The target, an ANTAR domain-containing protein from Actinomycetes: MADTATIGILQERAVRHGETLSEQLQTALNSRVTIEQAKGVLAVTGGLSMNDAFTALRAYARSHNLMLGNVARALAERKLDPALLLPRRDHTS

The starting binder, a nanobody: QVQLQESGGGLVQAGGSLRLSCAASGNTDHINERGWYRQAPGKERELVASIFSIGVIFYADSVKGRFTISRDNAKNTVYLQMNSLKPEDTAVYYCAAADYENYDFDDYDGYPMNYWGQGTQVTVSS

A model of the two together, with the target as the first chain:
Amino acid sequence: MADTATIGILQERAVRHGETLSEQLQTALNSRVTIEQAKGVLAVTGGLSMNDAFTALRAYARSHNLMLGNVARALAERKLDPALLLPRRDHTS
Amino acid sequence: QVQLQESGGGLVQAGGSLRLSCAASGNTDHINERGWYRQAPGKERELVASIFSIGVIFYADSVKGRFTISRDNAKNTVYLQMNSLKPEDTAVYYCAAADYENYDFDDYDGYPMNYWGQGTQVTVSS
């Protein structure tokens, strides 16, 4: 029979693996929620459709070599001015 | 439902210029991004330049100041003007387009394009 200490170590590793996987899954879900929140901020602030809001988000992320989720989080946390992502409005034509 | 066709590739000496064209057929009213990628032998495909439906333009650092992307909506064509060409610009150049309404959310980080051309070879000799 395997000794009790060995069984305890294997059980501890399985629990830690489960927590790590759960943390990875929760991070992915939070990123998607944050991206939808950022789209909402851009849509309301700029009068954009949700499709154009997403386009603006991706264009900014690409232009600054940033991950989409990080840009979205910065918008949701009010650390990034949404006006910087909005399409230029030509008030002078 | 969108088809893309590149033209304008070829052989050019270092320091020279080429203009690539990407004609699109079909309905492009819903295309959110059009761009150019390149792939050199033994290397991964890389994004060179994009133009977004909202008017934003992106360039890779390696081509900034030398390449210009532009769009002619009347001809449904996107161009890549390549100036001051270097041997390291040698690659197959692909035009690509994305329709974000048909975009799989699970591919957010991959930036996948929905439509691709067949590619055109650009070779820059020293």

The site is largely helical and centres on the target's Phe54, Thr55, Arg58, Ala59 and Arg62. Target Arg62 forms a salt bridge with binder Glu33 in CDR1 and is surrounded by the binder's Leu47, Phe52, Phe58 and Tyr111. CDR2 covers target Thr55 and Ala59, while CDR3 lies over target Phe54 and Arg58 and reaches Arg32, Ile35 and Leu68. Residues are numbered sequentially along each chain, not by an antibody scheme. All structures and effects on binding described here are computed, not measured.

The first variant, Asn102→Leu/Phe105→Tyr, is predicted to improve binding over the starting design. Binder position 102 makes no steady contact with either side chain. Phe105 rests against target Arg32, and tyrosine keeps that contact while reaching Ile35 and hydrogen bonding to Glu36. The added hydroxyl is a plausible source of the gain, but the pose also shifts, giving binder Glu33 a salt bridge to target Arg58 and drawing binder Tyr100 away from Thr55 and Arg58. This variant becomes the current lead.

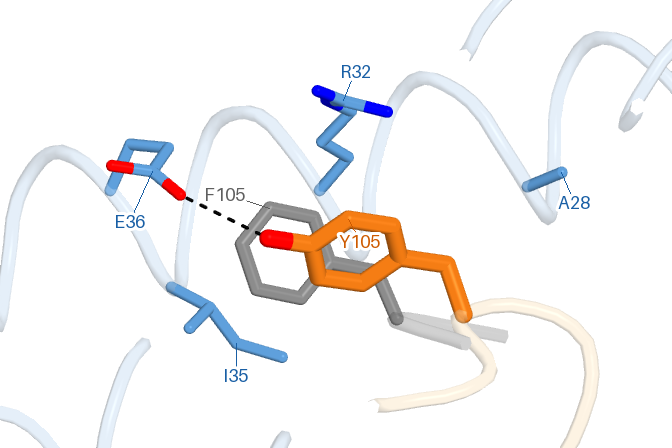
Phe105→Tyr near target Arg32, Ile35 and Glu36, with the old binder laid onto the new pose, the old side chain gray, the new one orange and target residues blue. Here and below, any dashes link polar atoms that lie close in one sampled model; the text counts only contacts that most of the models share.

Phe52→Glu/Asp109→Val is far less likely to bind, by the model, and yields no reliable pose. In the current lead, binder Phe52 lies across target Thr55, Arg58, Ala59 and Arg62, whereas Asp109 only grazes the target. Glutamate might seem a good match for the arginines, but it probably cannot replace the broad packing surface of a ring.

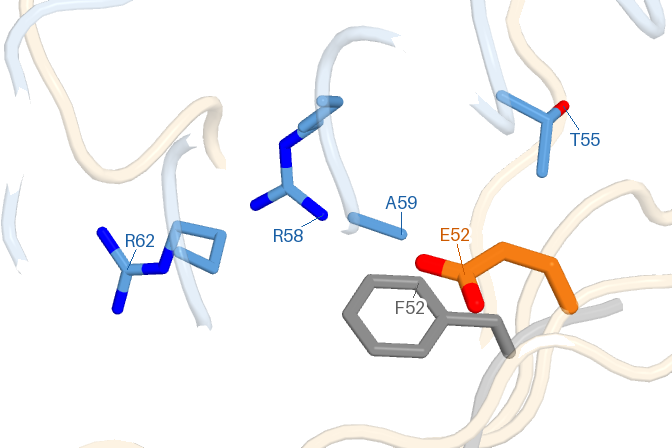
Phe52→Glu beside target Thr55, Arg58, Ala59 and Arg62.

Phe52→His/Tyr111→Arg is predicted to impair binding severely. The complex cannot be placed with confidence, so only the old contacts offer clues. Histidine is smaller and more polar than the binder's Phe52, and replacing Tyr111 puts a positive charge at a position that adjoins target Arg58 and Arg62. Either could be costly.

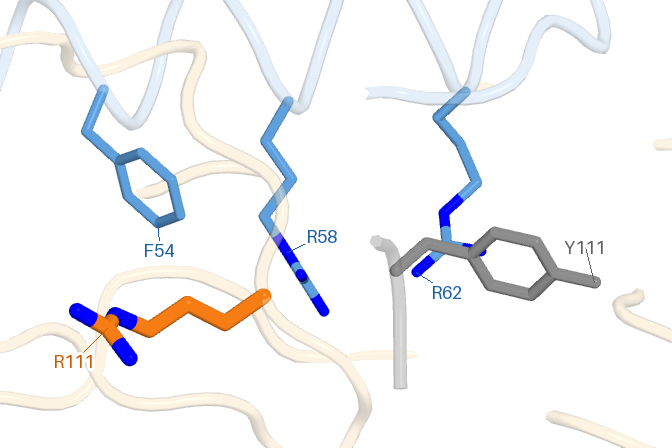
Tyr111→Arg, laid onto the current lead's pose, with target Phe54, Arg58 and Arg62.

With Ser50→Asn/Tyr105→Phe, the model finds binding less likely. Binder position 50 only brushes target Arg62 before and after. Restoring Phe105 keeps the packing on target Arg32 but gives up Ile35 and the hydrogen bond to Glu36, which supports the idea that the tyrosine hydroxyl is useful.

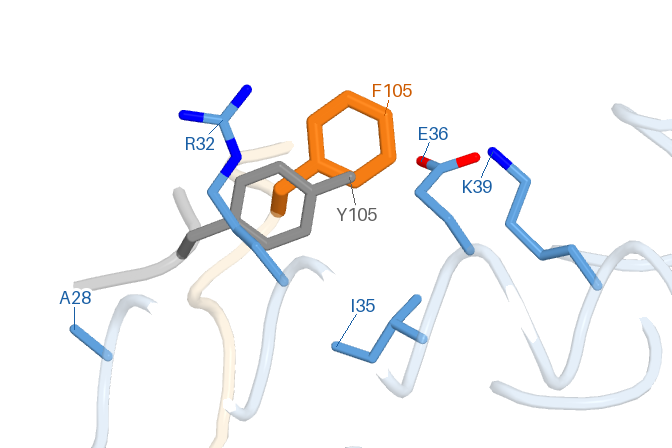
Tyr105→Phe with target Arg32, Ile35, Glu36 and Lys39.

The combination Asn32→Ser/Ala98→Met/Tyr103→Arg/Asp109→Leu is predicted to impair binding greatly. Binder Met98 and Leu109 gain packing on target Arg58 and Met67, respectively, but Ser32 lacks the hydrogen bond to target Thr55. Binder Arg103 still touches target Phe54, yet loses Leu68 and sits close to the positively charged Lys39. That repulsion may help outweigh the new packing.

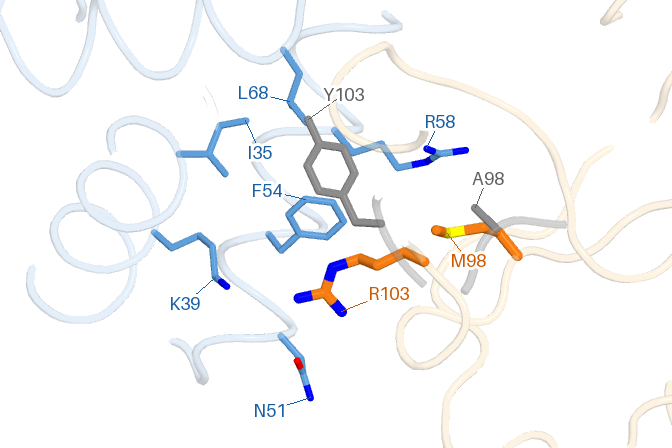
Tyr103→Arg and Ala98→Met among target Lys39, Phe54, Arg58 and Leu68.

Asn32→Gln/Gly110→Arg makes the nanobody less likely to bind, by the model. Gln32 retains an amide but loses the hydrogen bond to target Thr55, suggesting that side-chain length matters here. Binder Arg110 finds no steady partner. The pose shifts, and although binder Tyr100 regains some packing, target Arg58 loses its salt bridge with binder Glu33 and its contact with Phe52.

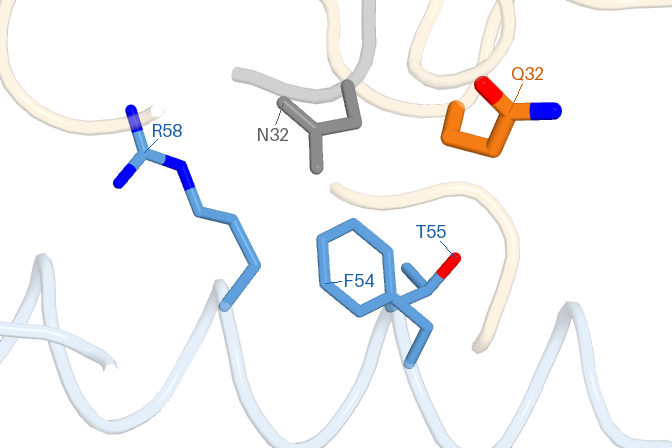
Asn32→Gln next to target Phe54, Thr55 and Arg58.

For Asn32→Gly/Phe52→Trp, the prediction is badly impaired binding, with no dependable pose. Glycine removes the side chain that meets target Thr55, and tryptophan may be too bulky for the space that binder Phe52 fills. The two effects cannot be separated.

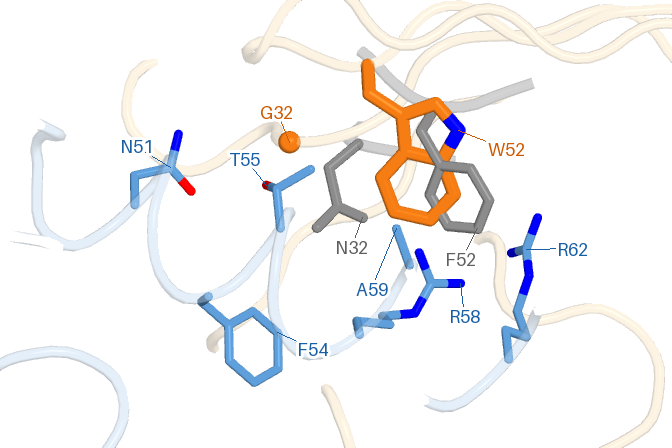
Phe52→Trp and Asn32→Gly with target Thr55, Arg58, Ala59 and Arg62.

Phe58→Gln/Asp106→His is predicted to impair binding. Binder Gln58 still lies against target Arg62 and Ser63 and adds a hydrogen bond to the Ser63 backbone, while His106 picks up target Gln24. These contacts do not explain the loss, although an aromatic ring may cover the arginine better than a flexible amide does.

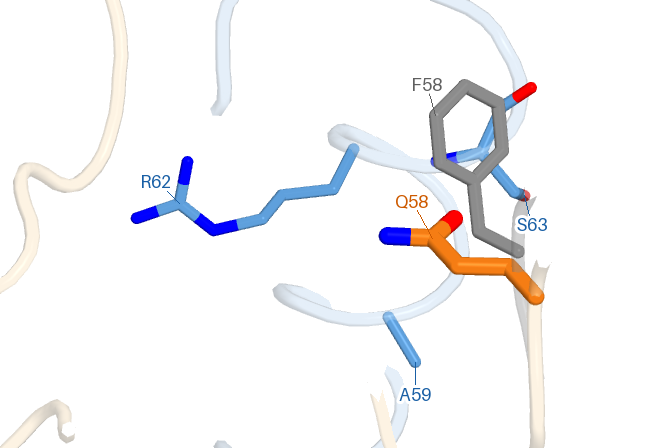
Phe58→Gln beside target Ala59, Arg62 and Ser63.

The model rates Tyr105→Trp/Tyr111→Gly as less likely to bind. Like phenylalanine, binder Trp105 packs on target Arg32 without engaging Ile35 or Glu36, so a larger ring does not reproduce tyrosine's contacts. Binder Gly111 keeps a backbone hydrogen bond to target Arg62, but loses the packing there and the backbone bond to Arg58. The current lead still carries only Leu102 and Tyr105 as mutations.

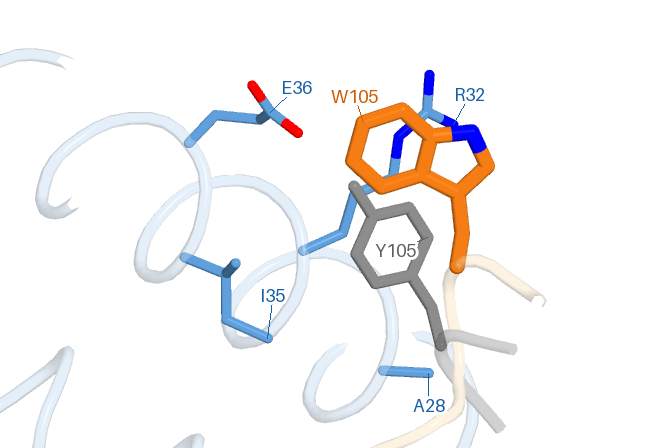
Tyr105→Trp near target Arg32, Ile35 and Glu36.

Val56→Asn/Ala98→Phe/Gly110→Leu/Pro112→Tyr is predicted to improve binding. Binder Asn56 rests on target Ala59 as valine did, but the CDR3 positions, which previously only skimmed target Arg58, now engage it. Phe98 packs against target Phe54 and Arg58. Leu110 fits against target Arg58, Ala61 and Leu68 and makes backbone hydrogen bonds to Arg58 and Arg62, while Tyr112 adds a backbone bond to Arg58.

The pose shifts too: binder Tyr100 bonds to target Lys39 and binder Ser50 to target Arg62, while Tyr103 and Tyr105 lose some packing. Filling the space around target Arg58 is a reasonable explanation for the gain, though no single mutation can take the credit. All four pass into the current lead.

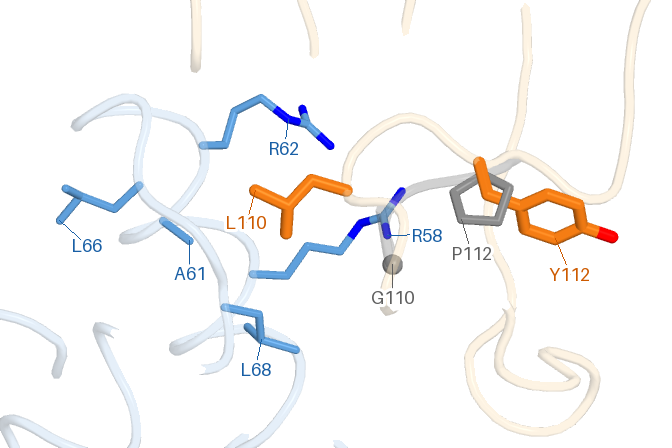
Gly110→Leu and Pro112→Tyr with target Arg58, Ala61, Arg62 and Leu68, the old binder laid onto the new pose.

Ser50→Asn/Tyr111→Leu is much less likely to bind than this new lead, by the model. Binder Asn50 preserves the hydrogen bond to target Arg62, whereas Leu111 hardly reaches the arginine that Tyr111 leaned on. Weaker engagement of Arg62 may contribute, but the contact change is small for so large a loss. Asn50 has now appeared in two unfavorable variants and may carry its own cost.

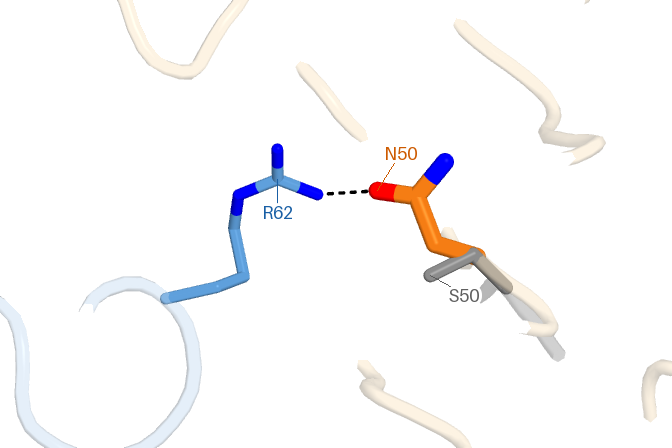
Ser50→Asn beside target Arg62.

Phe52→Met/Phe58→Ser is predicted to impair binding sharply. Binder Met52 touches the same target residues as the ring it replaces, but Ser58 loses hold of target Arg62 and Ser63. Binder Leu47, Asn56 and Tyr108 also lose packing, and a new hydrogen bond from binder Ser53 to target Asp52 evidently does not compensate. The CDR2 rings may help seat the surrounding interface.

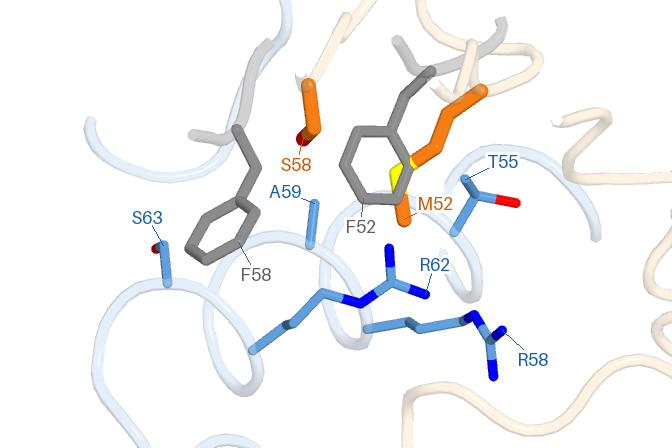
Phe52→Met and Phe58→Ser along target Thr55, Arg58, Ala59, Arg62 and Ser63.

After Leu110→Tyr/Tyr112→Glu, binding is less likely in the model. Binder Tyr110 still touches target Leu68 but no longer packs on Arg58 or Ala61, and its backbone bond to Arg62 disappears. Binder Glu112 loses the backbone bond to target Arg58 and forms no salt bridge in return. Despite new bonds from binder Tyr111 to the target backbone, leucine's branched shape appears to suit this spot better.

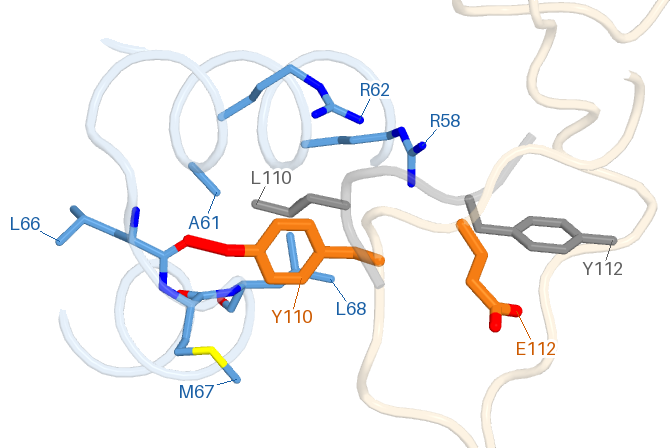
Leu110→Tyr and Tyr112→Glu near target Arg58, Ala61, Arg62 and Leu68.

Tyr108→Asp/Tyr111→Asn is predicted to improve binding. Binder Tyr108 bonded to target Arg32 and packed on Ile35 and Leu68. Asp108 instead lies against the target's loop residue Met67 and neighboring Leu68, and hydrogen bonds to the backbone of Gly69. A short carboxylate is well suited to accepting a bond from a backbone amide near the start of a helix.

Binder Asn111 trades packing on target Arg62 for a hydrogen bond, so that position need not be aromatic. Elsewhere, binder Tyr103 recovers target Leu68 and Tyr105 packs on target Ile35 and Glu36, while binder Ser50 and Tyr112 lose their bonds to the arginines. Either mutation could drive the gain, and both join the current lead.

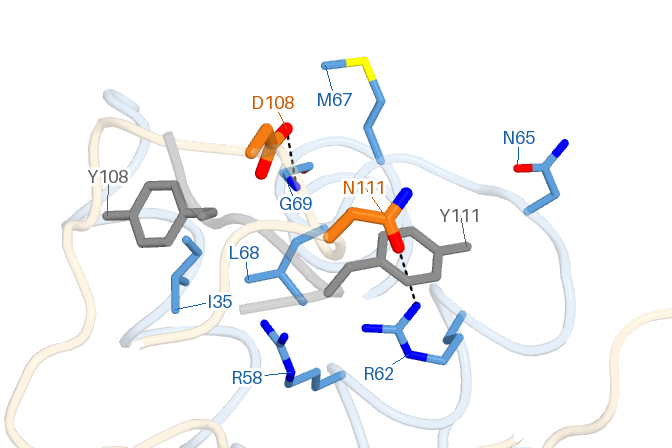
Tyr108→Asp and Tyr111→Asn with target Arg62, Met67, Leu68 and Gly69.

By the model, Asn32→Val/Asn56→Thr/Phe98→Leu/Asp108→Tyr is far less likely to bind. Binder Thr56 and Leu98 keep their predecessors' partners. Val32 packs on target Phe54 and Thr55 but lacks the hydrogen bond to Thr55, and Tyr108 leaves target Leu68 and Gly69 for Ser31. Binder Asn111 also loses its bond to target Arg62. The loss of these polar anchors may account for the result.

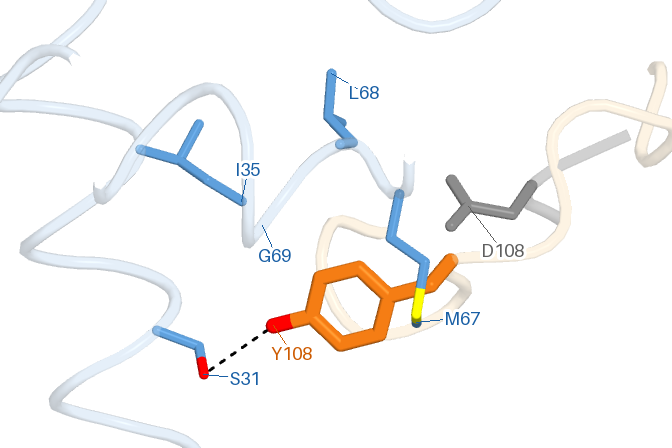
Asp108→Tyr among target Ser31, Met67, Leu68 and Gly69.

Ser53→Asn/Phe98→Trp/Asp108→Ile/Leu110→Gln is predicted to impair binding heavily. Binder position 53 has little contact to lose, and Trp98 retains target Phe54 and Arg58. Binder Ile108, however, gives up target Leu68 and the Gly69 bond. Binder Gln110 keeps its backbone bonds and adds a bond to the backbone of target Leu66, but its packing shrinks to Ala61. The binder seems to need the opposite arrangement, polar at 108 and nonpolar at 110.

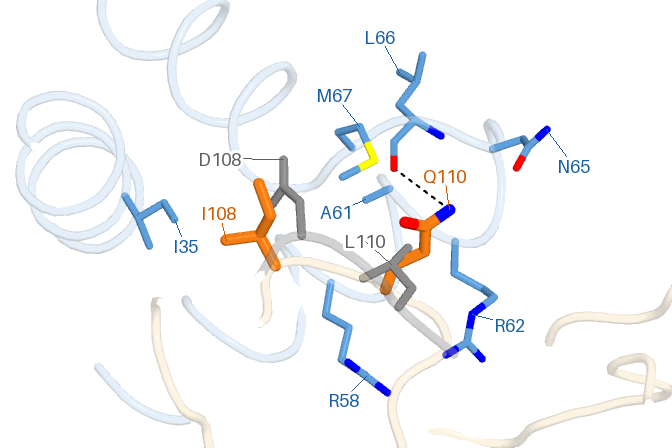
Leu110→Gln and Asp108→Ile near target Arg58, Ala61, Arg62, Leu66 and Met67.

Glu33→Tyr/Tyr105→Glu leaves the nanobody far less likely to bind in the model, which settles on no trustworthy pose. Replacing binder Glu33 removes the charge that pairs with target Arg58 and Arg62. Binder Glu105 would also put a negative charge beside target Glu36, where tyrosine supplied a hydrogen bond. Both changes plausibly spoil the charge match.

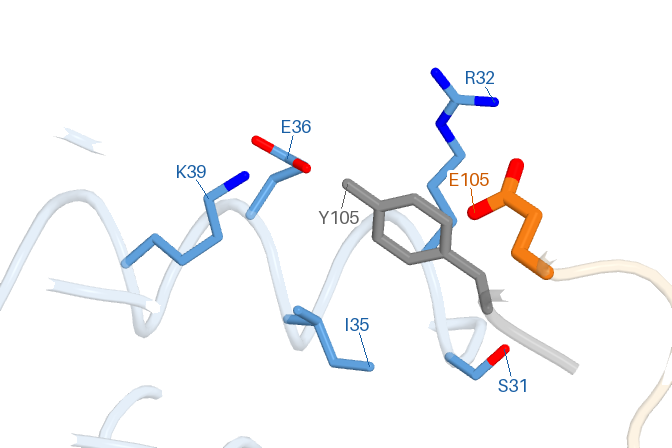
Tyr105→Glu, laid onto the current lead's pose, with target Ser31, Arg32, Ile35 and Glu36.

Glu33→Tyr/Phe52→Leu is predicted to impair binding drastically, and its pose is uncertain. In the current lead, binder Glu33 and Phe52 both engage target Arg58 and Arg62, one through charge and the other through packing. Changing them together probably undermines the centre of the interface.

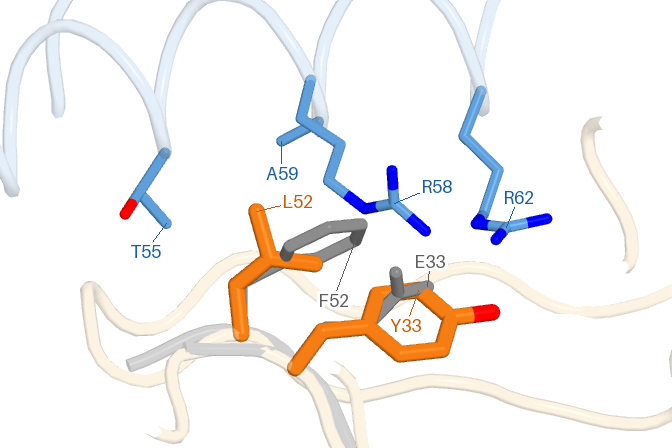
Phe52→Leu and Glu33→Tyr, laid onto the current lead's pose, with target Thr55, Arg58, Ala59 and Arg62.

The variant Phe52→Arg/Phe58→Thr/Tyr103→Glu/Leu110→Phe is much less likely to bind, by the model. There is no reliable structure to inspect, but binder Arg52 would face the target's arginines, and Thr58 removes a ring from target Arg62. Binder Glu103 would bring a charge to the nonpolar target patch of Ile35, Phe54 and Leu68. The effect of Phe110 cannot be judged amid these changes.

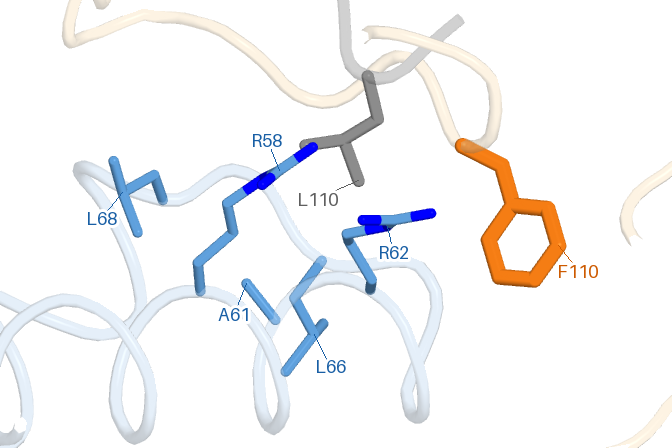
Leu110→Phe beside target Arg58, Ala61, Arg62 and Leu68.

The best design overall is therefore the lead carrying Val56→Asn/Ala98→Phe/Asn102→Leu/Phe105→Tyr/Tyr108→Asp/Gly110→Leu/Tyr111→Asn/Pro112→Tyr. By the model, it is far more likely to bind than the starting nanobody, and its interface is predicted with confidence.

Its sequence: QVQLQESGGGLVQAGGSLRLSCAASGNTDHINERGWYRQAPGKERELVASIFSIGNIFYADSVKGRFTISRDNAKNTVYLQMNSLKPEDTAVYYCAAFDYELYDYDDDDLNYMNYWGQGTQVTVSS

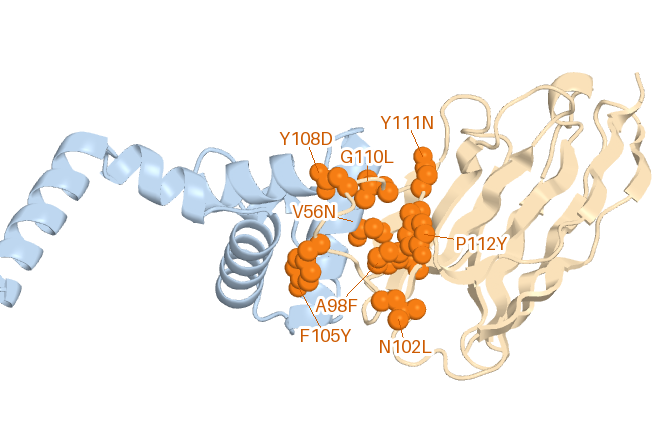
The whole final complex, with the target pale blue, the binder pale orange and the side chains that differ from the start as orange spheres.

The predictions favor a binder that surrounds target Arg58 and Arg62 with complementary charge, close packing and hydrogen bonds. Because every variant changes several residues, the preference at any one position remains an inference. On the binder, Glu33 supplies the negative charge, Phe52 and Phe58 supply aromatic surfaces, and Phe98 and Leu110 fill the space around target Arg58. The backbone at position 110 bonds to both arginines, and Asn111 bonds to Arg62.

Around this core, the predictions favor an aromatic binder residue at 103 against target Ile35, Phe54 and Leu68, along with well-placed polar groups: binder Asn32 for target Thr55, Tyr105 for target Glu36, and Asp108 for the backbone of target Gly69. Binder Leu47, Ile54 and Tyr100 also contribute contacts, but alternatives there are untested.

The predictions disfavor variants that replace binder Glu33 or either CDR2 phenylalanine, exchange Leu110 for an aromatic or polar side chain, or give up the hydrogen bonds at binder positions 32, 105 and 108. They also argue against positive charge near target Lys39, Arg58 or Arg62, and against negative charge beside target Glu36.